Scientist: The site on this ASCH domain-containing protein mixes aromatic rings and prolines with charged side chains and exposed backbone. How does a minibinder cover the greasy parts while satisfying the polar groups beside them?

Target sequence: MTVPPAATPCRALSIKQPWAHHIVCGRKDVENRSWNTAYRGTLLVHAARSTAEDPDLIRRLDLPLGGIVGAVDVVECVTDHPSPWFFGPIGWVLANPRPLPFTLCRGRLGLFTPDLTARQWETIAVALTAGAGAS

Starting binder, our first parent: QDYLSPEELALYDQLYEPRPEFFEAIKAAAREFRKKYPGFSSKGTYLRFMKSYLEENGLAFLLSSPAFKIMEANFFNDDDDFDQ

Predicted structure:
Amino acid sequence: MTVPPAATPCRALSIKQPWAHHIVCGRKDVENRSWNTAYRGTLLVHAARSTAEDPDLIRRLDLPLGGIVGAVDVVECVTDHPSPWFFGPIGWVLANPRPLPFTLCRGRLGLFTPDLTARQWETIAVALTAGAGAS
Amino acid sequence: QDYLSPEELALYDQLYEPRPEFFEAIKAAAREFRKKYPGFSSKGTYLRFMKSYLEENGLAFLLSSPAFKIMEANFFNDDDDFDQ
């Protein structure tokens, strides 16, 4: 119902664990996709409910599933990048990784606007502001 | 608690270090893929193309490498699935 007043609604992307965690902690600086986007700026990292390989490993590491776990900035989309995380065919270059309070929500294909309550959006908006710094 | 096993951590260290033959092969395959599929395509189609490219170019030994196994398992095992 209510959209957070401090920011344009942030888009999210569903990413399987453990790779969502690696993105949020800054270890993984490129997300590979088969499609390009004009989207730039704050991207909410949604940890998909399905896991990449070993659900027992993910559970043992206590990595969250099925919700927002952090944010990054989408800086550009490239077809070549020196990062060891670039596998292509399109690399989304990510910056400014930061964890956010876990927010349970359903994922969707592609870029999506999470279906959150006003209270959930307020919590996210506060966390984004507190962690973003001046720029 | 470690998020990754010691073997997985070693593979991530390898991914951070330049591996010219691996990265050159992956970049070359991606370049050829974009020529054949200039529009949208699925991750599964890309993974199949990558495997064929490496085999056809005498680089099949990379298919059993730890770096390729991590790449295969994480990014190229789905068809743009969404969370339910």

Colleague: We can compare each candidate with the parent, the best design so far. All structures and all verdicts on binding here are computed, not measured.

Scientist: Take Y46F. Binder Y46 lies against target F87, G88 and P89, hydrogen-bonding to the F87 backbone.

Colleague: It is predicted to impair binding, and no reliable pose emerges. Phenylalanine lacks only the hydroxyl, so that hydrogen bond probably matters.

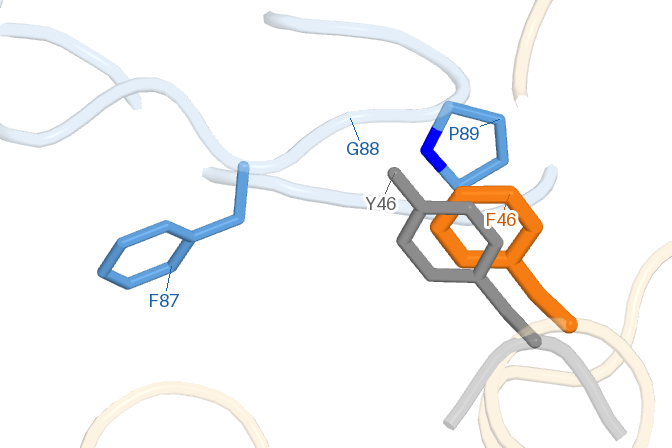
Y46F beside target F87, G88 and P89, with the old side chain gray, the new one orange and target residues blue. Only one of the repeated predictions is pictured each time, with dashes for its possible hydrogen bonds; the text follows the consensus of the predictions, so the two can differ.

Scientist: What if it comes as Y46F/N77S? Binder N77 has no consistent target contact.

Colleague: This candidate is predicted to bind more weakly, again with an uncertain pose. The loop substitution apparently cannot make up for the missing hydroxyl.

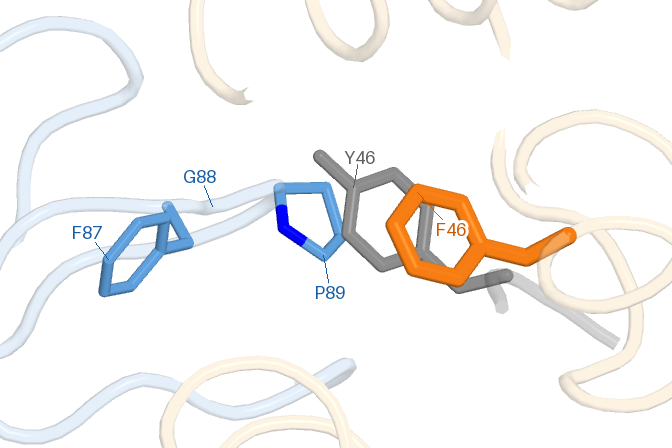
Y46F with target F87, G88 and P89.

Scientist: And S41F? Binder S41 hydrogen-bonds through its backbone to target S34.

Colleague: It is predicted to be tolerated, though the parent stays. The phenylalanine only grazes S34, so its bulk seems to add little.

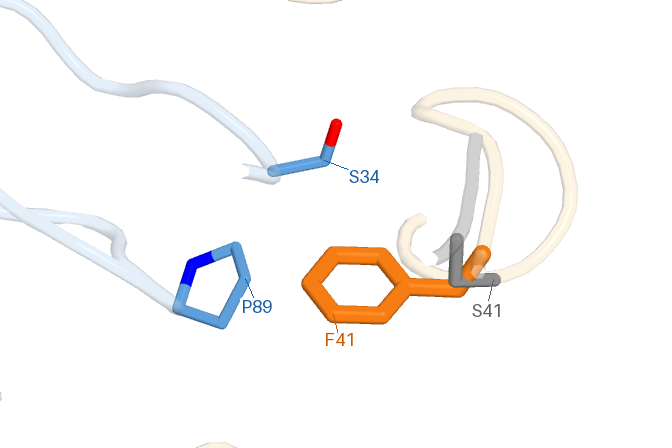
S41F with target S34 and P89.

Scientist: In D13E/I70K, binder D13 brushes target R27, while I70 rests on target W19.

Colleague: The pair is predicted to be damaging, with no dependable pose. A charge replacing a hydrophobic contact is the likelier cause, but the substitutions aren't separated.

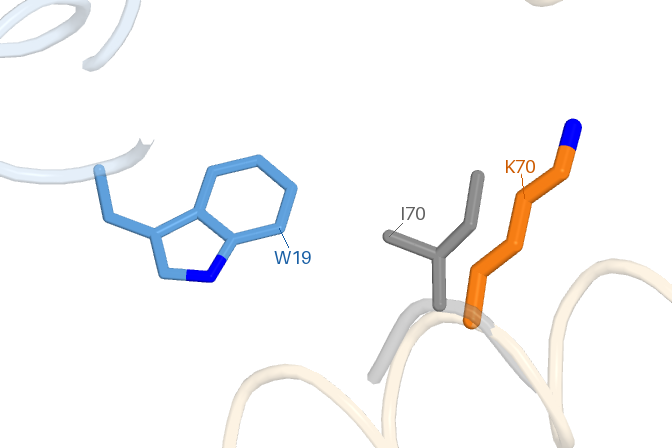
I70K laid onto the earlier pose, beside target W19.

Scientist: How about F23N? Binder F23, in the second helix, packs against target P84.

Colleague: It is predicted to bind far more tightly and becomes the parent. N23 makes no lasting contact, but the binder shifts: its D2 meets target H21, and its L4 and Y12 meet target R27. Binder R34 loses its hydrogen bond to target T79, and binder D83 its salt bridge to target R49. Perhaps the bulky ring was preventing a better overall fit.

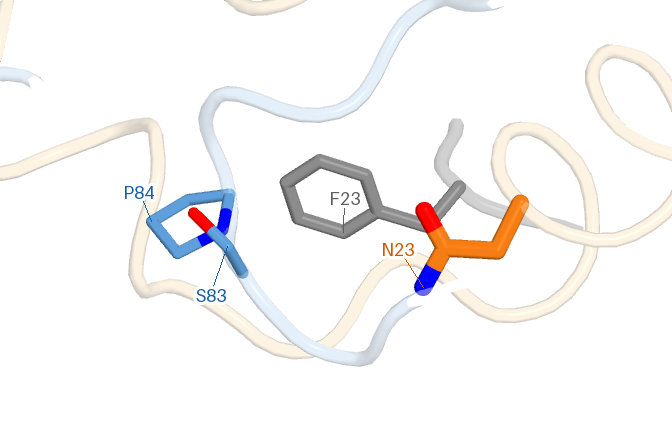
F23N with target S83 and P84.

Scientist: On this parent, what does D78Q do? Binder D78 touches target K16.

Colleague: Binding is predicted to be essentially unchanged, so it isn't kept. Glutamine still touches K16, suggesting the charge is dispensable here.

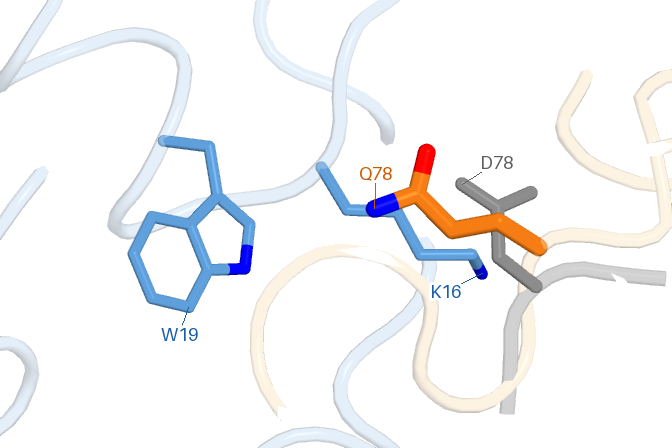
D78Q with target K16 and W19.

Scientist: And R19I/D78Q? Binder R19 lies on target P84 and hydrogen-bonds to its backbone.

Colleague: That is predicted to impair binding severely. I19 has no stable contact, Q78 moves to target R33, and the binder's N-terminal region slips from target H21 and R27. Since D78Q alone is neutral, losing the arginine's reach and hydrogen bond probably explains it.

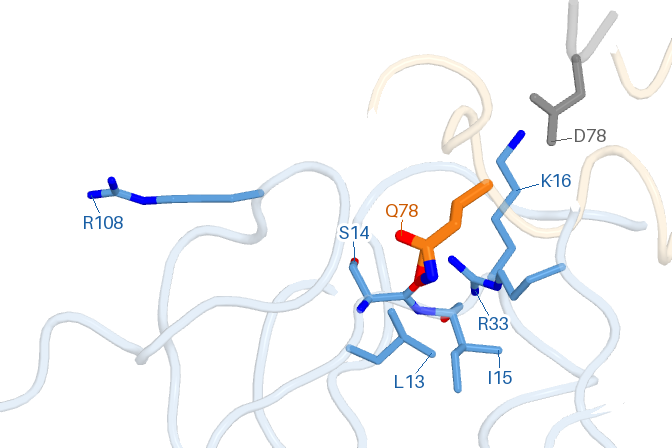
D78Q near target K16 and R33, with the old binder laid onto the new pose.

Scientist: What about A30S, where the binder's alanine sits against target P89?

Colleague: It is predicted to be tolerated, without displacing the parent. Serine keeps the contact, presumably because it is nearly as small.

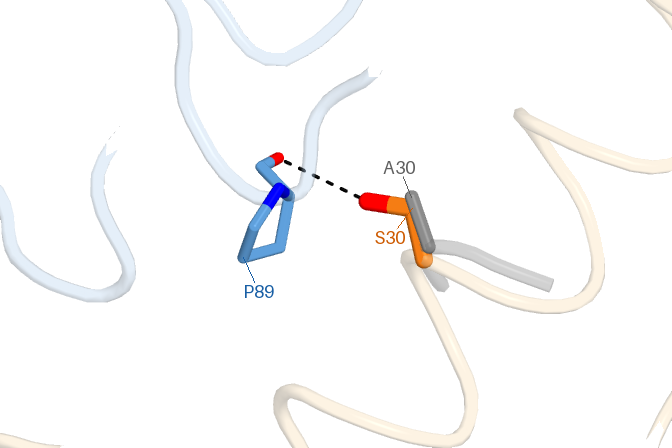
A30S with target P89.

Scientist: Consider Y46F/I70K. Binder Y46 still holds the target F87 backbone, and I70 now lies on target W85.

Colleague: This candidate is predicted to bind much more weakly, and its placement is unresolved. It may disturb both a hydrogen bond and hydrophobic packing, in unknown shares.

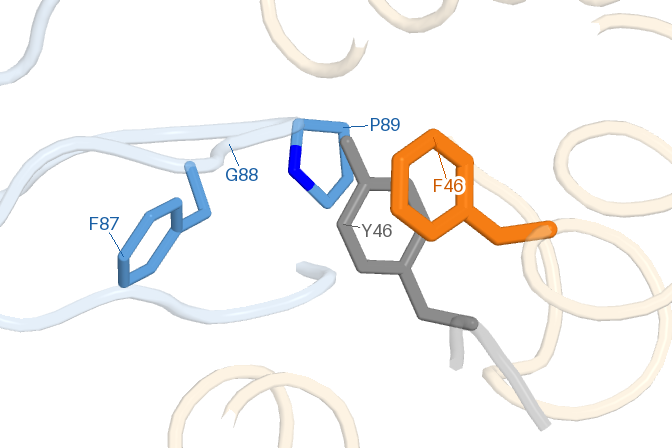
Y46F against target F87, G88 and P89.

Scientist: Next is Y12K. Binder Y12, in the first helix, contacts target H22, R27 and W85, with a hydrogen bond to H22.

Colleague: Weaker binding is predicted. Lysine keeps only the R27 contact, placing two positive charges together, and binder E8 loses its salt bridge to target R60. The tyrosine's broad ring and hydroxyl seem better suited to this patch.

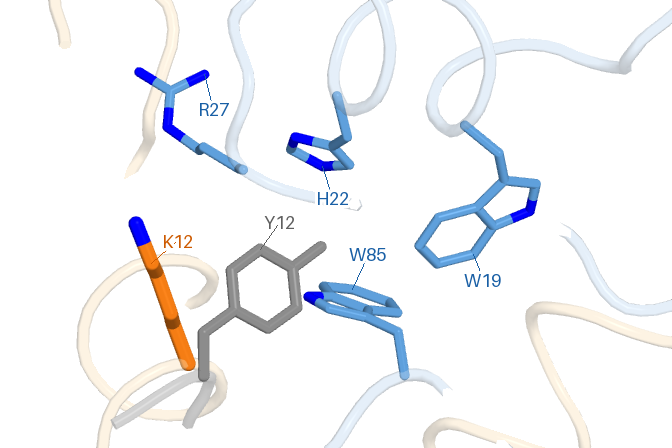
Y12K with target W19, H22, R27 and W85.

Scientist: And Y16I/S41F? Binder Y16 covers target P84, and the S41 backbone bonds to target S34.

Colleague: Together they are predicted to be very damaging. Both new residues only skim those partners, and the binder shifts, losing contacts with target H21 and R27. I suspect the lost tyrosine, although S41F is known to be neutral only in the earlier parent's predictions.

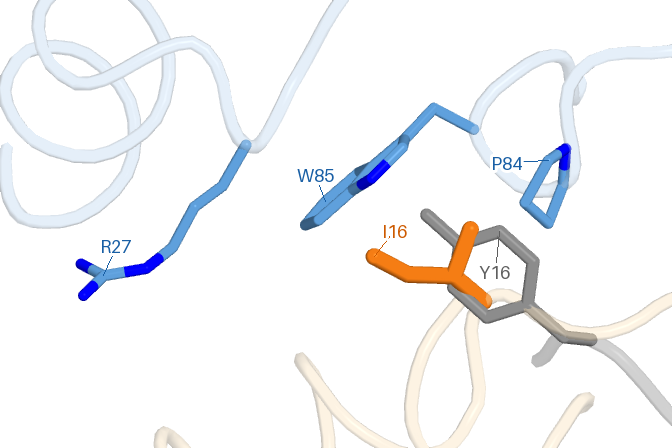
Y16I with target R27, P84 and W85.

Scientist: What happens with R34H? Binder R34 spans target T79, P89 and I90, hydrogen-bonding to the P89 backbone.

Colleague: It is predicted to bind far more weakly. Histidine keeps all those contacts, so they don't explain it. The pose does move, separating binder F22 from target F87 and binder E8 from target R60.

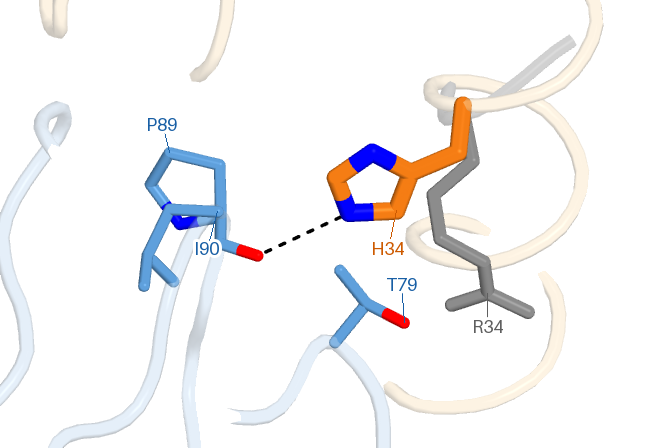
R34H near target T79, P89 and I90, with the old binder laid onto the new pose.

Scientist: How does Y12R fare, in place of the tyrosine on target H22, R27 and W85?

Colleague: It is predicted to impair binding greatly. Arginine hardly reaches H22, and the shifted binder loses contacts with target H21, R27 and P84. Like lysine, it probably suffers from lacking the ring and bringing positive charge toward R27.

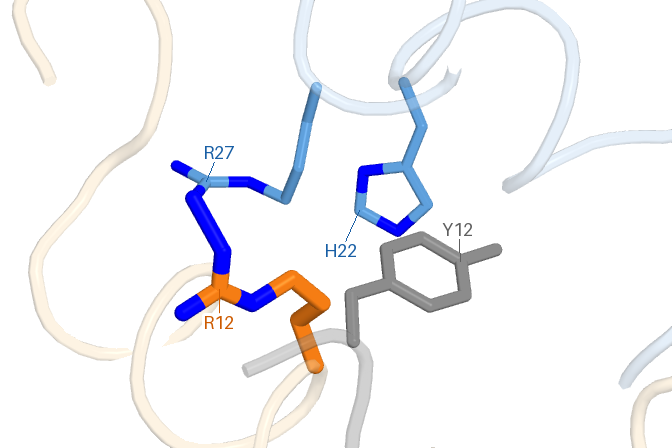
Y12R near target H22 and R27, with the old binder laid onto the new pose.

Scientist: Then Q1M/I70K? Binder Q1 grazes target L61 and D62, while I70 contacts target W85.

Colleague: Much weaker binding is predicted, with no trustworthy pose. Every candidate carrying I70K shares that uncertainty, which points to the lysine, though it never appears alone.

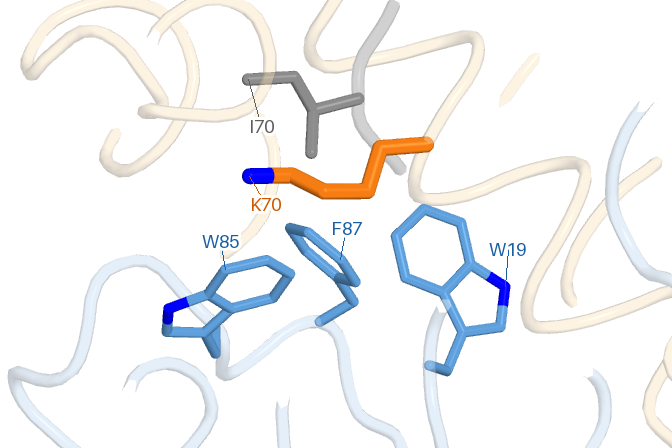
I70K with target W19, W85 and F87.

Scientist: What of K43D? Binder K43 forms a salt bridge with target E31 but sits near the positive target R33.

Colleague: The reversal is predicted to be damaging. Aspartate gains hydrogen bonds to target S34 as the pose shifts, but the E31 bridge disappears. That pairing may be worth more than relieving the repulsion.

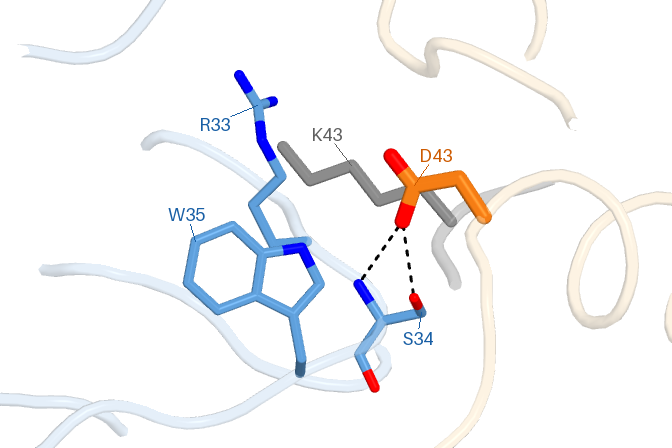
K43D near target R33, S34 and W35, with the old binder laid onto the new pose.

Scientist: In D2S/N74D, binder D2 touches target H21, and binder N74 lies on target W19.

Colleague: This pair is predicted to bind more weakly. S2 loses its contact, and the binder moves. D74 keeps W19 and hydrogen-bonds to target N32, but approaches the negative target E31. Either substitution could be responsible.

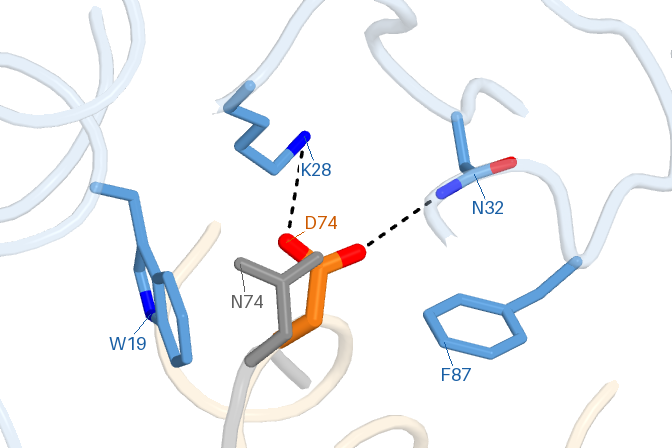
N74D with target W19, K28, N32 and F87.

Scientist: And I70M, replacing the isoleucine on target W85?

Colleague: It is predicted to impair binding. Methionine reaches target W19, W85 and F87, yet contacts with target H21, R60 and P84 vanish elsewhere. Together with the lysine candidates, this suggests a compact, branched side chain fits better than a long, flexible one.

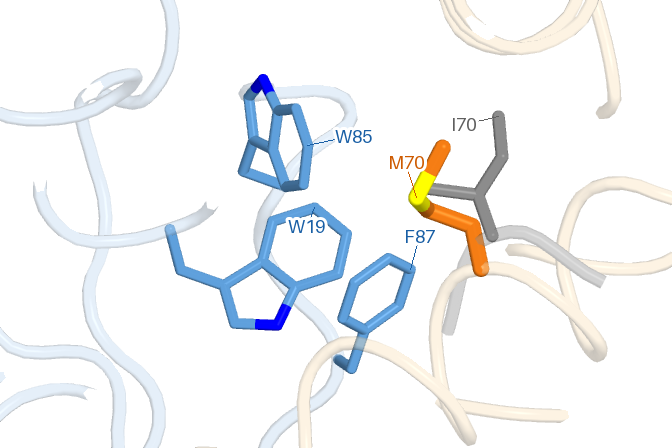
I70M with target W19, W85 and F87.

Scientist: What about S41A/D81P? The binder's S41 backbone bonds to target S34, and its D81 lightly touches target R33, W35 and L109.

Colleague: The combination is predicted to be advantageous and becomes the parent. A41 keeps the backbone bond, while P81 just brushes L109. In the binder's tail, F82 trades target L109 for G107, and D83 gains a salt bridge to target K16. Proline may steady the tail, but neither substitution can be credited individually.

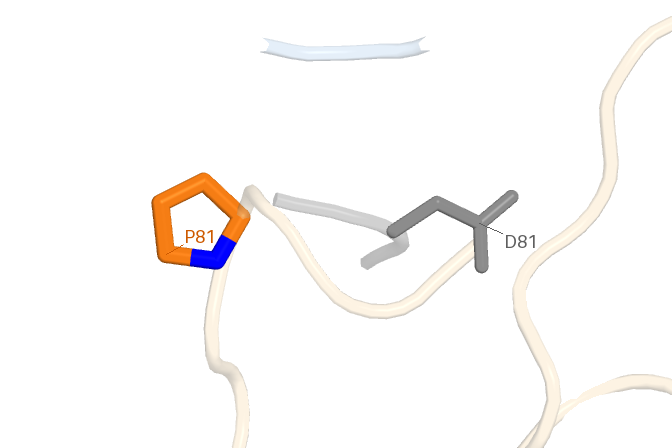
D81P, with the old binder laid onto the new pose and no target residue close enough to draw.

Scientist: Which design is best overall?

Colleague: The one carrying F23N/S41A/D81P. It is predicted to bind far more tightly than the starting design, with a confidently modelled interface.

Its sequence is: QDYLSPEELALYDQLYEPRPEFNEAIKAAAREFRKKYPGFASKGTYLRFMKSYLEENGLAFLLSSPAFKIMEANFFNDDDPFDQ

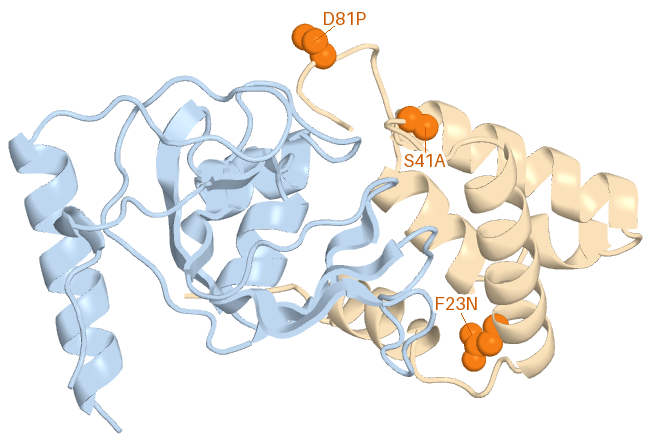
The final complex, with the target pale blue, the binder pale orange and side chains that differ from the start as orange spheres.

Scientist: So what does this target want from a binder?

Colleague: The predictions favor hydrophobic cover for the target's P84 to P89 loop, secured by hydrogen bonds to its backbone. Binder Y46 supplies a hydroxyl and R19 a long donor, while F22, I26, M71 and F75 surround target F87. They also favor binder Y12 against target H22 and R27, compact I70 on target W85, R34 over target P89, and probably Y16 on target P84. Among charges, binder K43 suits target E31, and the best design pairs its E8 with target R60 and its acidic tail with target K16.

Asparagine is preferred over phenylalanine at binder position 23, and A41 with P81 is favored as a pair, while positions 30 and 78 accept conservative substitutions. The predictions argue against positive charge at binder position 12, long flexible side chains at 70, an acid at 43, and removing the hydroxyl at 46. Extra local contacts are no guarantee, since they can come at the expense of the fit elsewhere.